Q: A tryptophan on one of the target's helices sits amid the site this antibody Fv covers. The target is an acylphosphatase from Apocrita.

Target sequence: MQAVDDPLCREPLISVEFEVFGKVQGVYFPKYVKDICLQLKICGWVKNSKTGTILGKMQGPRALVDQMAQWLTSVGSPGSEIHHCEFTNWETVTKQQYQGFMIRF

Starting Fv: VH: EVQLVQSGAEVKKPGASVKVSCKASGFTITRYYIHWVRQRPGQGLEWIGWIFQQSGRTMFDPKFQGKARITVDASISTAYLELSRLRSDDTAVYYCSRNGFDYWGQGTLVTVSS VL: AVVMTQTPLSLPVTLGQPASISCKSSQSHSPLIASIFLNWFQQRPGQSPKRLIYLASFRDSGVPDRFSGSGSGTDFTLKISRVEAEDLGVYYCWQLYAGLGTFGQGTKLEIK

In silico complex, binder last:
Amino acid sequence: MQAVDDPLCREPLISVEFEVFGKVQGVYFPKYVKDICLQLKICGWVKNSKTGTILGKMQGPRALVDQMAQWLTSVGSPGSEIHHCEFTNWETVTKQQYQGFMIRF
Amino acid sequence: EVQLVQSGAEVKKPGASVKVSCKASGFTITRYYIHWVRQRPGQGLEWIGWIFQQSGRTMFDPKFQGKARITVDASISTAYLELSRLRSDDTAVYYCSRNGFDYWGQGTLVTVSS
Amino acid sequence: AVVMTQTPLSLPVTLGQPASISCKSSQSHSPLIASIFLNWFQQRPGQSPKRLIYLASFRDSGVPDRFSGSGSGTDFTLKISRVEAEDLGVYYCWQLYAGLGTFGQGTKLEIK
């Protein structure tokens, strides 16, 4: 057992699914999500849904997932209009389950 | 018409606690990170922390860890900042905002004096 | 911890002339991350702060085009091409990193 003050023991990996509602397609939203997540070392996937939303799943250190979640709720890609974002299936994971971050079709 | 409306000014003695409210309208409070920021007289903005009610998570600037507590009551669309063990240098205007900082509350003056 | 350093802290200007405010982060980021979590705010006396710039360079709704933001890495700049009387007040940069937010100290824009 590592000591309580070990940084790795303080930042569990979390997994969450997201759906972004608004005028969010056709504004390079998935590309921004991919690029940001790759730089933050968050793994997962994102896609344009058939209903006009952005869908995805992300896994990473808690603080960085919260940073990305704040971007998804109120910033978005240039030109997007975010009405709201839903987060579901929050869970702790023992390892990141995706290799990198990808755009799905 | 997004609005954040805060509770009125407070006068407290050193050692007391205060709880400031921030009522949200025009948006669903649980869908946003709610931030608290203070501004001491004649000084700049200081970030205190945020809460995201859906995950139950909070985050604080280290200066406020153990001194500030942030909660949300979703049933009345209201966020709260509680400060304990008040000192005179806690005299400030306290603002709430949602993440992105596109909308701010009007501020609540908390005066701590003997 | 991350420190956001603004220069100058006080900026006397002549109306109609340009103004430039610098903000430097103590934490190095990739250019994309640095840009997406960098805001500029204006606070007029007696008022709540108002967002001017988000994503380092995008003007908020209703912000005049004389305001522009730029920067990369650790260095960011807010420029006002021609200062007007309504621009007087205090300007703050802000960054969110690893869940922690930080304001710069503020730059007071005032008439000479």

How should I read what follows?

A: All structures and binding effects are computed predictions, not measurements. Numbering is sequential along each chain. Binder residues are marked HC (heavy chain) or LC (light chain), and unmarked ones, like that tryptophan, W71, are the target's. Each step mutates the parent, the best design so far.

Q: True or false: HC S55Y + LC I33M + LC F37N + LC L55E would boost affinity.

A: False; predicted affinity drops sharply. In the parent, HC S55 touches W90, LC I33 meets Q39 and L40, LC F37 lies against Q67 and W71, and LC L55 covers V75 and P78. The variant has no reliable placement, so its contacts are unknown. Polar groups facing those last hydrophobic patches may be costly, but no mutation is isolated.

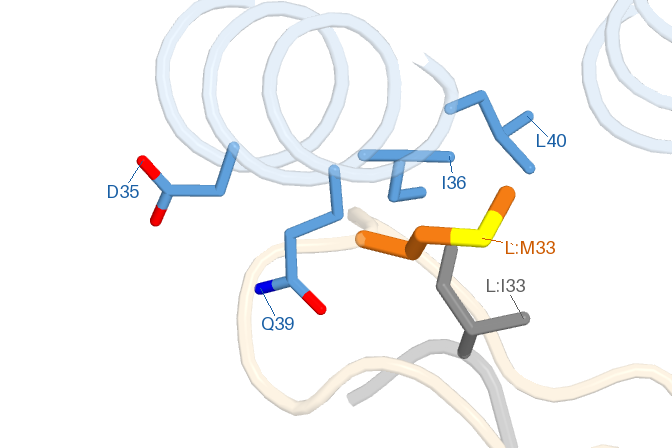
LC I33M, overlaid on the earlier pose near Q39 and L40, with the old side chain gray, the new one orange and target residues blue. Throughout, dashed lines are the polar contacts of just the one model drawn; the discussion ignores those that don't recur across predictions.

Q: Is HC N99L + LC F37L + LC F58H + LC A98T likely to strengthen binding?

A: No, it is predicted to weaken it. HC L99 and LC H58 still reach S74 and P78 respectively, and LC T98 adds L8 while keeping its backbone hydrogen bond to Q67. LC L37 loses W71 and only grazes Q67, though that need not be the cause.

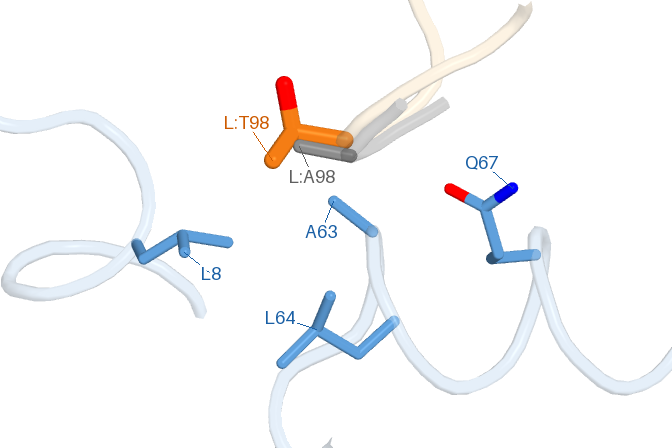
LC A98T beside L8, A63, L64 and Q67.

Q: Will the target be bound less tightly after LC F37S alone?

A: No, more tightly, by prediction. This CDR-L1 serine also gives up W71 and scarcely reaches Q67. Elsewhere, however, LC R51 gains a hydrogen bond to the S74 backbone and LC Y54 meets P78, so removing the ring may let the light chain settle differently. This becomes the parent.

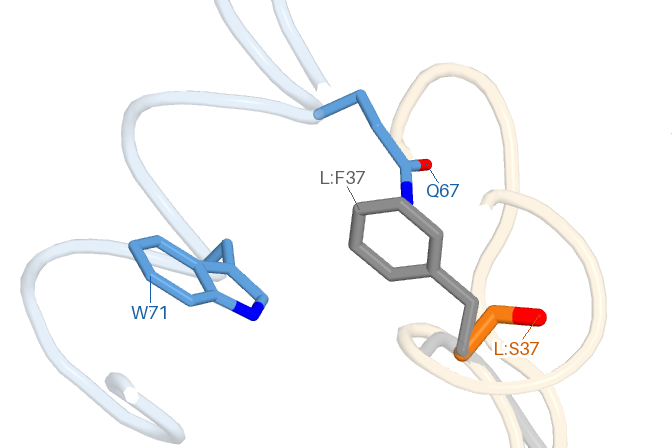
LC F37S beside Q67 and W71.

Q: True or false: HC N99G + LC I33V + LC I36A + LC S37F would raise affinity.

A: True, computed affinity goes up, and all four mutations carry forward. The restored LC F37 contacts I36, Q67 and W71, while the smaller LC A36 keeps I36 but leaves W71. LC V33 holds Q39 and L40 and adds a backbone hydrogen bond to Q39.

In CDR-H3, HC G99 trades the asparagine's hydrogen bond to the T73 backbone for one from its own backbone to S74. HC Y33 and HC H35 gain hydrogen bonds to D66 and Q70 respectively, while HC Q54 loses its bonds to the target's strand. Smaller neighbors may let the ring fit better, but the credit belongs to the set.

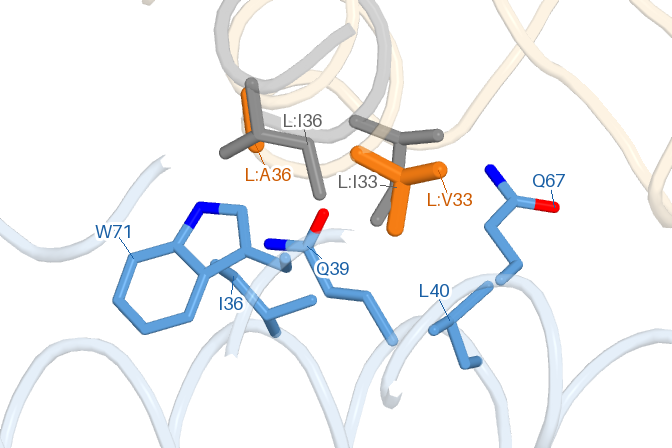
LC I33V and LC I36A near I36, Q39, L40 and W71.

Q: Is HC W50L + LC V33F + LC F58I + LC G99I likely to strengthen binding?

A: No, the model expects weaker binding. LC F33 adds Q67, LC I58 keeps P78 and LC I99 reaches D66. But HC L50, in CDR-H2, loses the tryptophan's contact with D66, and LC L96 comes off Q70. The added bulk apparently cannot make up for these losses.

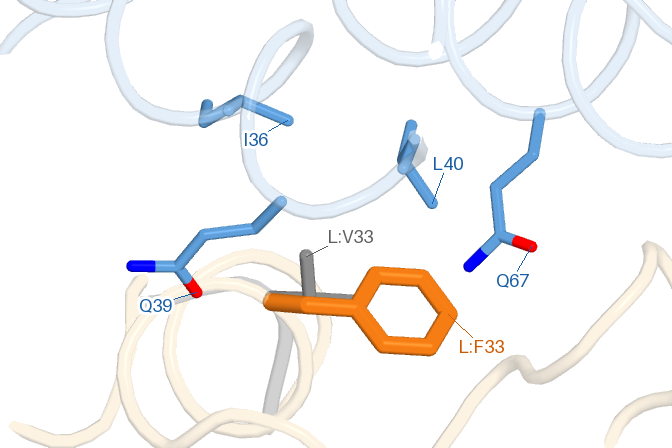
LC V33F beside I36, Q39, L40 and Q67.

Q: Will the target be held less tightly after LC L32N + LC V33N + LC F37T + LC L96S?

A: Yes, far less tightly in the prediction, and the pose moves. LC N32 loses D35 and I36, LC N33 loses L40, and both lose their backbone bonds to Q39. LC T37 and LC S96 merely brush Q67. These small polar side chains probably cannot replace the hydrophobic surface that covered the helices.

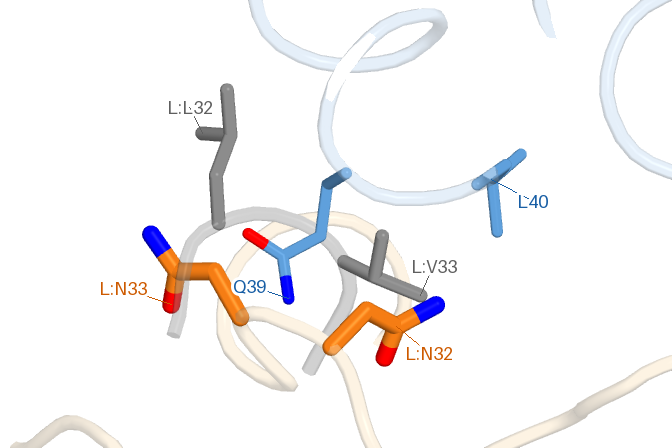
LC V33N and LC L32N near Q39 and L40, with the old binder overlaid on the new pose.

Q: True or false: HC F52R + LC Y54M + LC L55T + LC L96Y would boost affinity.

A: False; modelled affinity falls steeply, even though LC Y96, in CDR-L3, adds a hydrogen bond to Q70. HC R52 keeps F87 but loses W90. LC T55 and the framework's LC M54 only skim V75 and no longer reach P78. Thinner hydrophobic cover on both patches is a plausible cause.

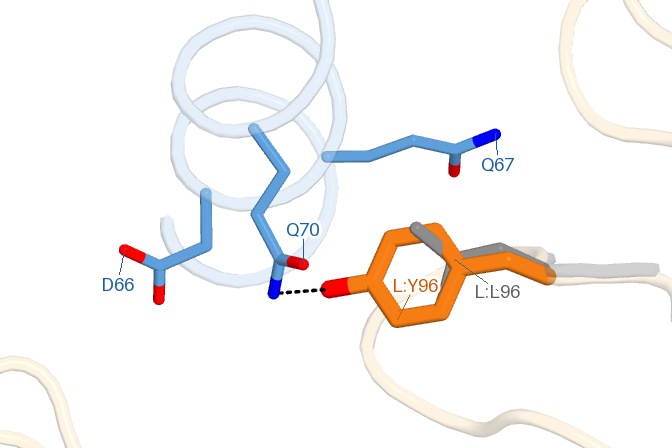
LC L96Y beside D66, Q67 and Q70.

Q: Is LC S30D + LC A36G + LC L55V + LC Y97L likely to strengthen binding?

A: No, the predicted effect is neutral, so the parent stays. LC D30 still meets Q39, and LC L97 is as marginal at Q67 as the tyrosine. LC G36 loses I36, and LC V55 loses P78 and most of its hold on V75. LC L32 gains contact with Q39, but the contacts don't fully explain the tolerance.

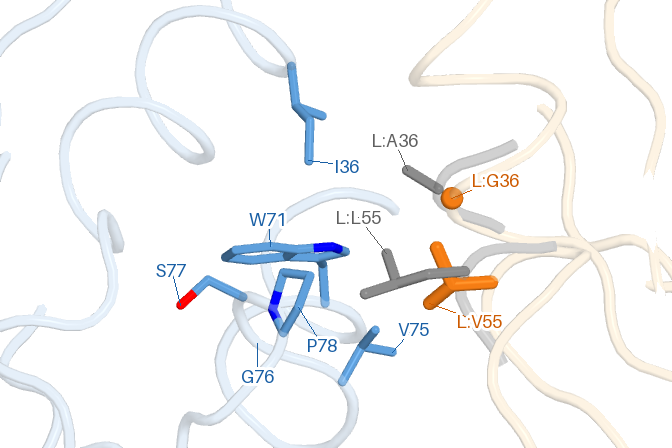
LC L55V and LC A36G near I36, W71, V75 and P78.

Q: Will the target be bound less tightly after HC R31Y?

A: No, about equally tightly, as modelled. This CDR-H1 tyrosine still rests against H84 but cannot make the arginine's salt bridge to E86. That charge pair seems to add little, as is common where water competes for the charges.

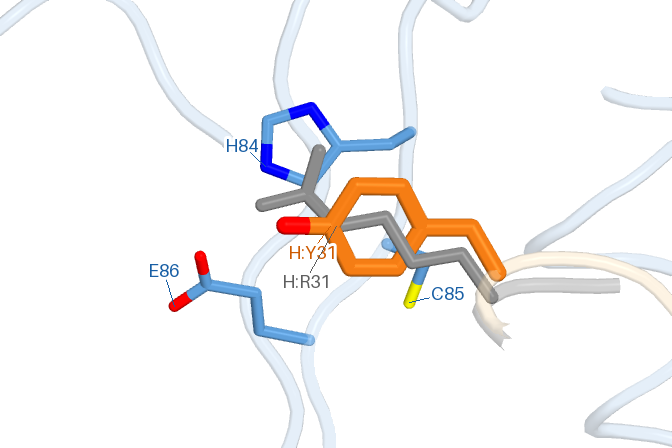
HC R31Y beside H84, C85 and E86.

Q: True or false: HC F52N would boost affinity.

A: False; predicted affinity goes down. The CDR-H2 phenylalanine lies against F87 and W90, whereas asparagine only grazes D66 and W90. As a lone mutation, this is good evidence that the aromatic patch favors a large nonpolar partner.

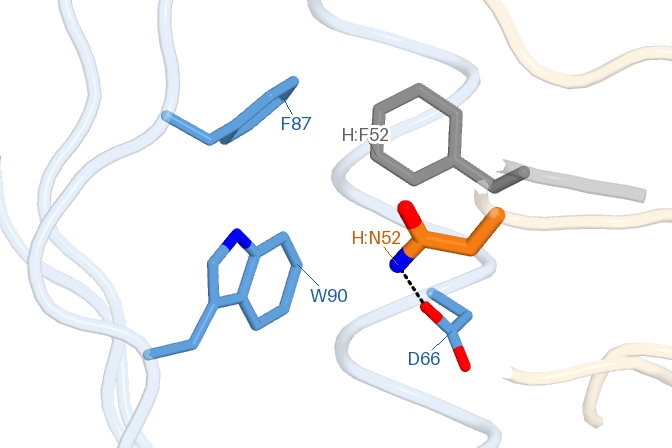
HC F52N beside D66, F87 and W90.

Q: Is HC Y33F + LC S30P + LC L38F + LC F58Y likely to strengthen binding?

A: No, it comes out neutral in the model. Without the hydroxyl, HC F33 loses D66 and its hydrogen bond but keeps A69 and Q70. LC P30 and LC Y58 preserve the old contacts, and LC position 38 stays clear of the target. The lost bond may be dispensable, or offset by a new one from HC Q54 to the F87 backbone.

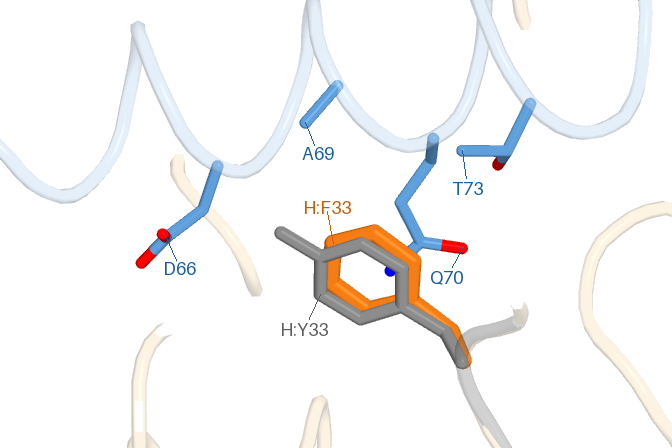
HC Y33F beside D66, A69, Q70 and T73.

Q: Will the target be bound less tightly after HC R31T + LC S30K + LC P31R + LC F37Q?

A: Yes, much less tightly by prediction, with no dependable pose. The mutations remove the arginine facing E86, put positive charges near Q39, and replace the ring against I36, Q67 and W71 with an amide. Since HC R31 proved replaceable, the CDR-L1 changes are the likelier cause.

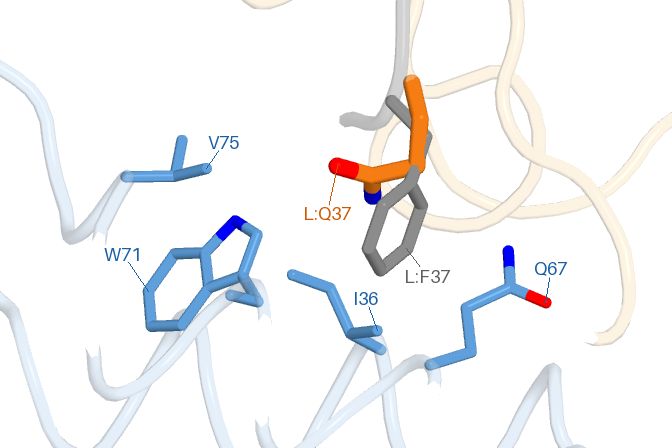
LC F37Q, overlaid on the earlier pose near I36, Q67 and W71.

Q: True or false: HC W50S + LC S30Y + LC P31F + LC F37P would raise affinity.

A: False; computed affinity plunges. LC Y30 and LC F31 make backbone hydrogen bonds to Q39, but LC V33 loses its hold there. LC P37 gives up I36 and W71, and HC S50 gives up D66. The proline may reshape CDR-L1, on top of the loss of the two rings.

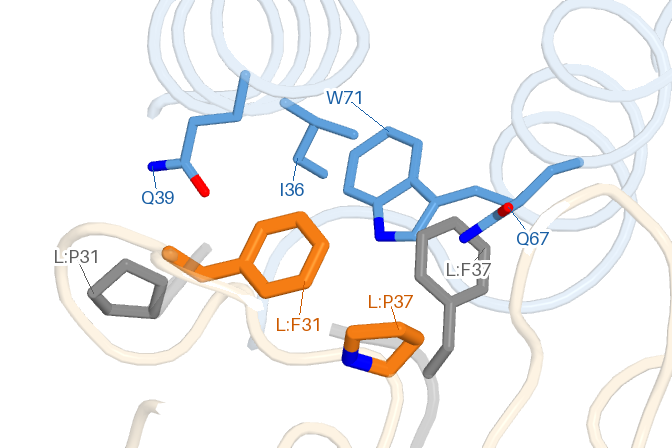
LC F37P and LC P31F near I36, Q39, Q67 and W71.

Q: Is LC S30N + LC F37W + LC L55I + LC F58L likely to strengthen binding?

A: No, little change is predicted. LC W37 keeps the phenylalanine's partners and adds a hydrogen bond to the Q67 backbone, though LC A36 loses I36. LC N30 still meets Q39 and, in CDR-L2, LC I55 covers V75 and P78 while LC L58 touches P78. These similar side chains seem to do the same jobs.

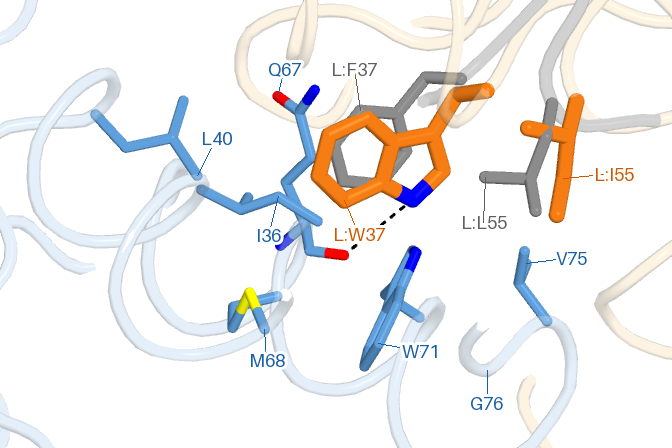
LC F37W and LC L55I near I36, Q67, W71 and V75.

Q: Will the target be held less tightly after HC F52L + LC S30D + LC F58Q + LC L96F?

A: Yes, less tightly, the model predicts. The light-chain replacements all keep their contacts, including those of LC F96 with Q67 and Q70. HC L52 reaches W90 but loses F87, which fits the earlier results at that position without proving it responsible.

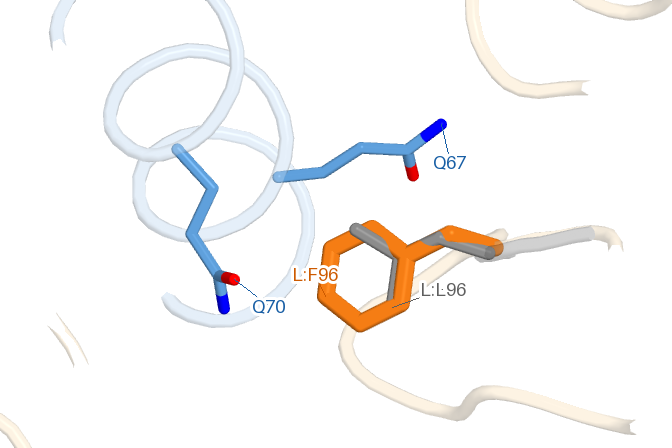
LC L96F beside Q67 and Q70.

Q: True or false: LC F58Y alone would boost affinity.

A: False; predicted affinity stays level. Either ring rests against P78, and the hydroxyl finds no hydrogen-bond partner on the target.

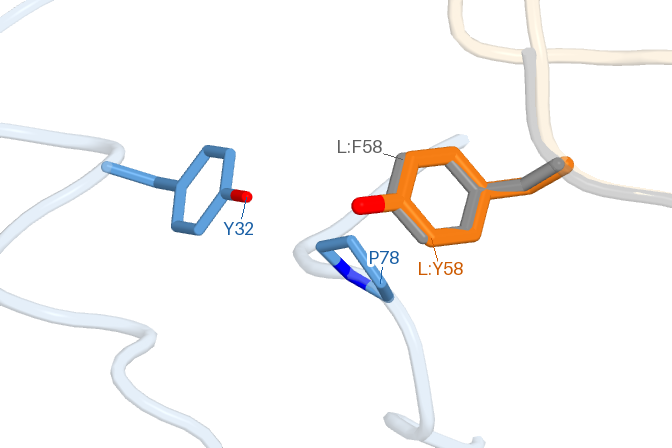
LC F58Y beside Y32 and P78.

Q: Is LC S30P alone likely to strengthen binding?

A: No, it is predicted to be neutral. Proline touches Q39 as serine does, so the hydroxyl appears unnecessary. A new hydrogen bond from HC Q54 to W90 brings no clear gain.

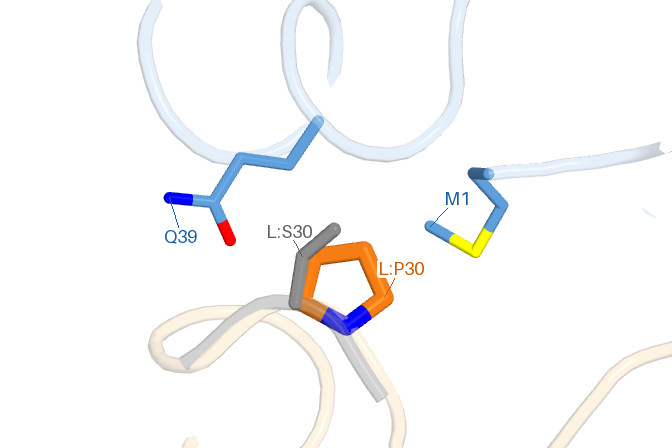
LC S30P beside M1 and Q39.

Q: Will the target be bound less tightly after HC W50E + LC S30Y + LC F37Y + LC L96H?

A: Yes, far less tightly in the prediction, and the binder shifts. HC E50, LC Y30 and LC H96 make no lasting contact, LC Y37 keeps only W71, and HC G99 loses its bond to S74. A carboxylate where tryptophan met D66 could be repelled, though the other mutations may contribute.

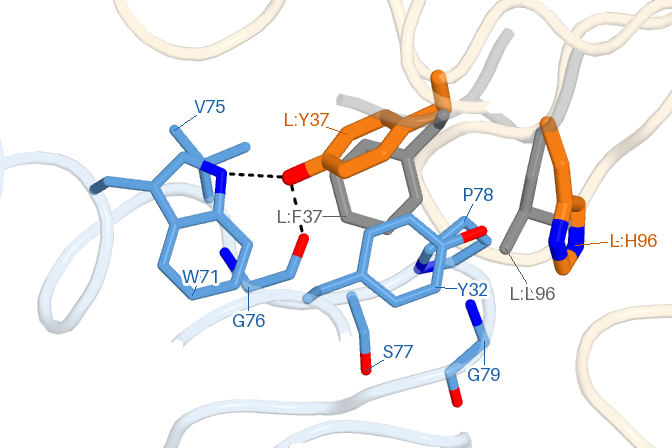
LC F37Y and LC L96H near W71, V75 and P78, with the old binder overlaid on the new pose.

Q: Which design is best overall?

A: The parent from the fourth step. With LC F37 restored, it differs from the start by HC N99G + LC I33V + LC I36A. It is predicted to bind far better than the start, with a confidently modelled interface.

Final Fv: VH: EVQLVQSGAEVKKPGASVKVSCKASGFTITRYYIHWVRQRPGQGLEWIGWIFQQSGRTMFDPKFQGKARITVDASISTAYLELSRLRSDDTAVYYCSRGGFDYWGQGTLVTVSS VL: AVVMTQTPLSLPVTLGQPASISCKSSQSHSPLVASAFLNWFQQRPGQSPKRLIYLASFRDSGVPDRFSGSGSGTDFTLKISRVEAEDLGVYYCWQLYAGLGTFGQGTKLEIK

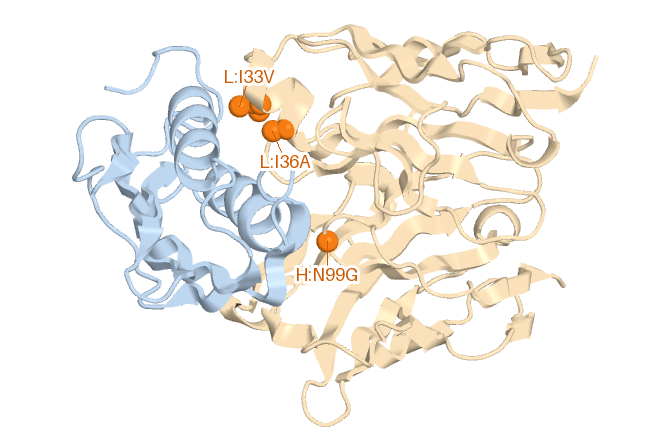
The final complex, with the target pale blue, the binder pale orange and side chains that differ from the start as orange spheres.

Q: What does this target want from a binder?

A: The predictions favor hydrophobic cover over its helices, supported by backbone hydrogen bonds to Q39, Q67 and S74. That means LC L32 and LC V33 along I36, Q39 and L40, and LC L96 against Q67 and Q70. Phenylalanine or tryptophan suits LC position 37, facing W71, when LC V33, LC A36 and HC G99 accompany it, although serine beats phenylalanine in the starting background.

On the heavy chain, the clearest preference is HC F52 against F87 and W90. HC W50 beside D66 also looks worth keeping, though it is never changed alone, as do a ring at HC position 33 and a nonpolar residue at LC position 55, near V75. HC position 31 and LC positions 30 and 58 allow some variety.

The predictions argue against shrinking HC F52, replacing several hydrophobic contacts with polar or charged ones at once, and counting on an extra hydrogen bond to repay lost packing.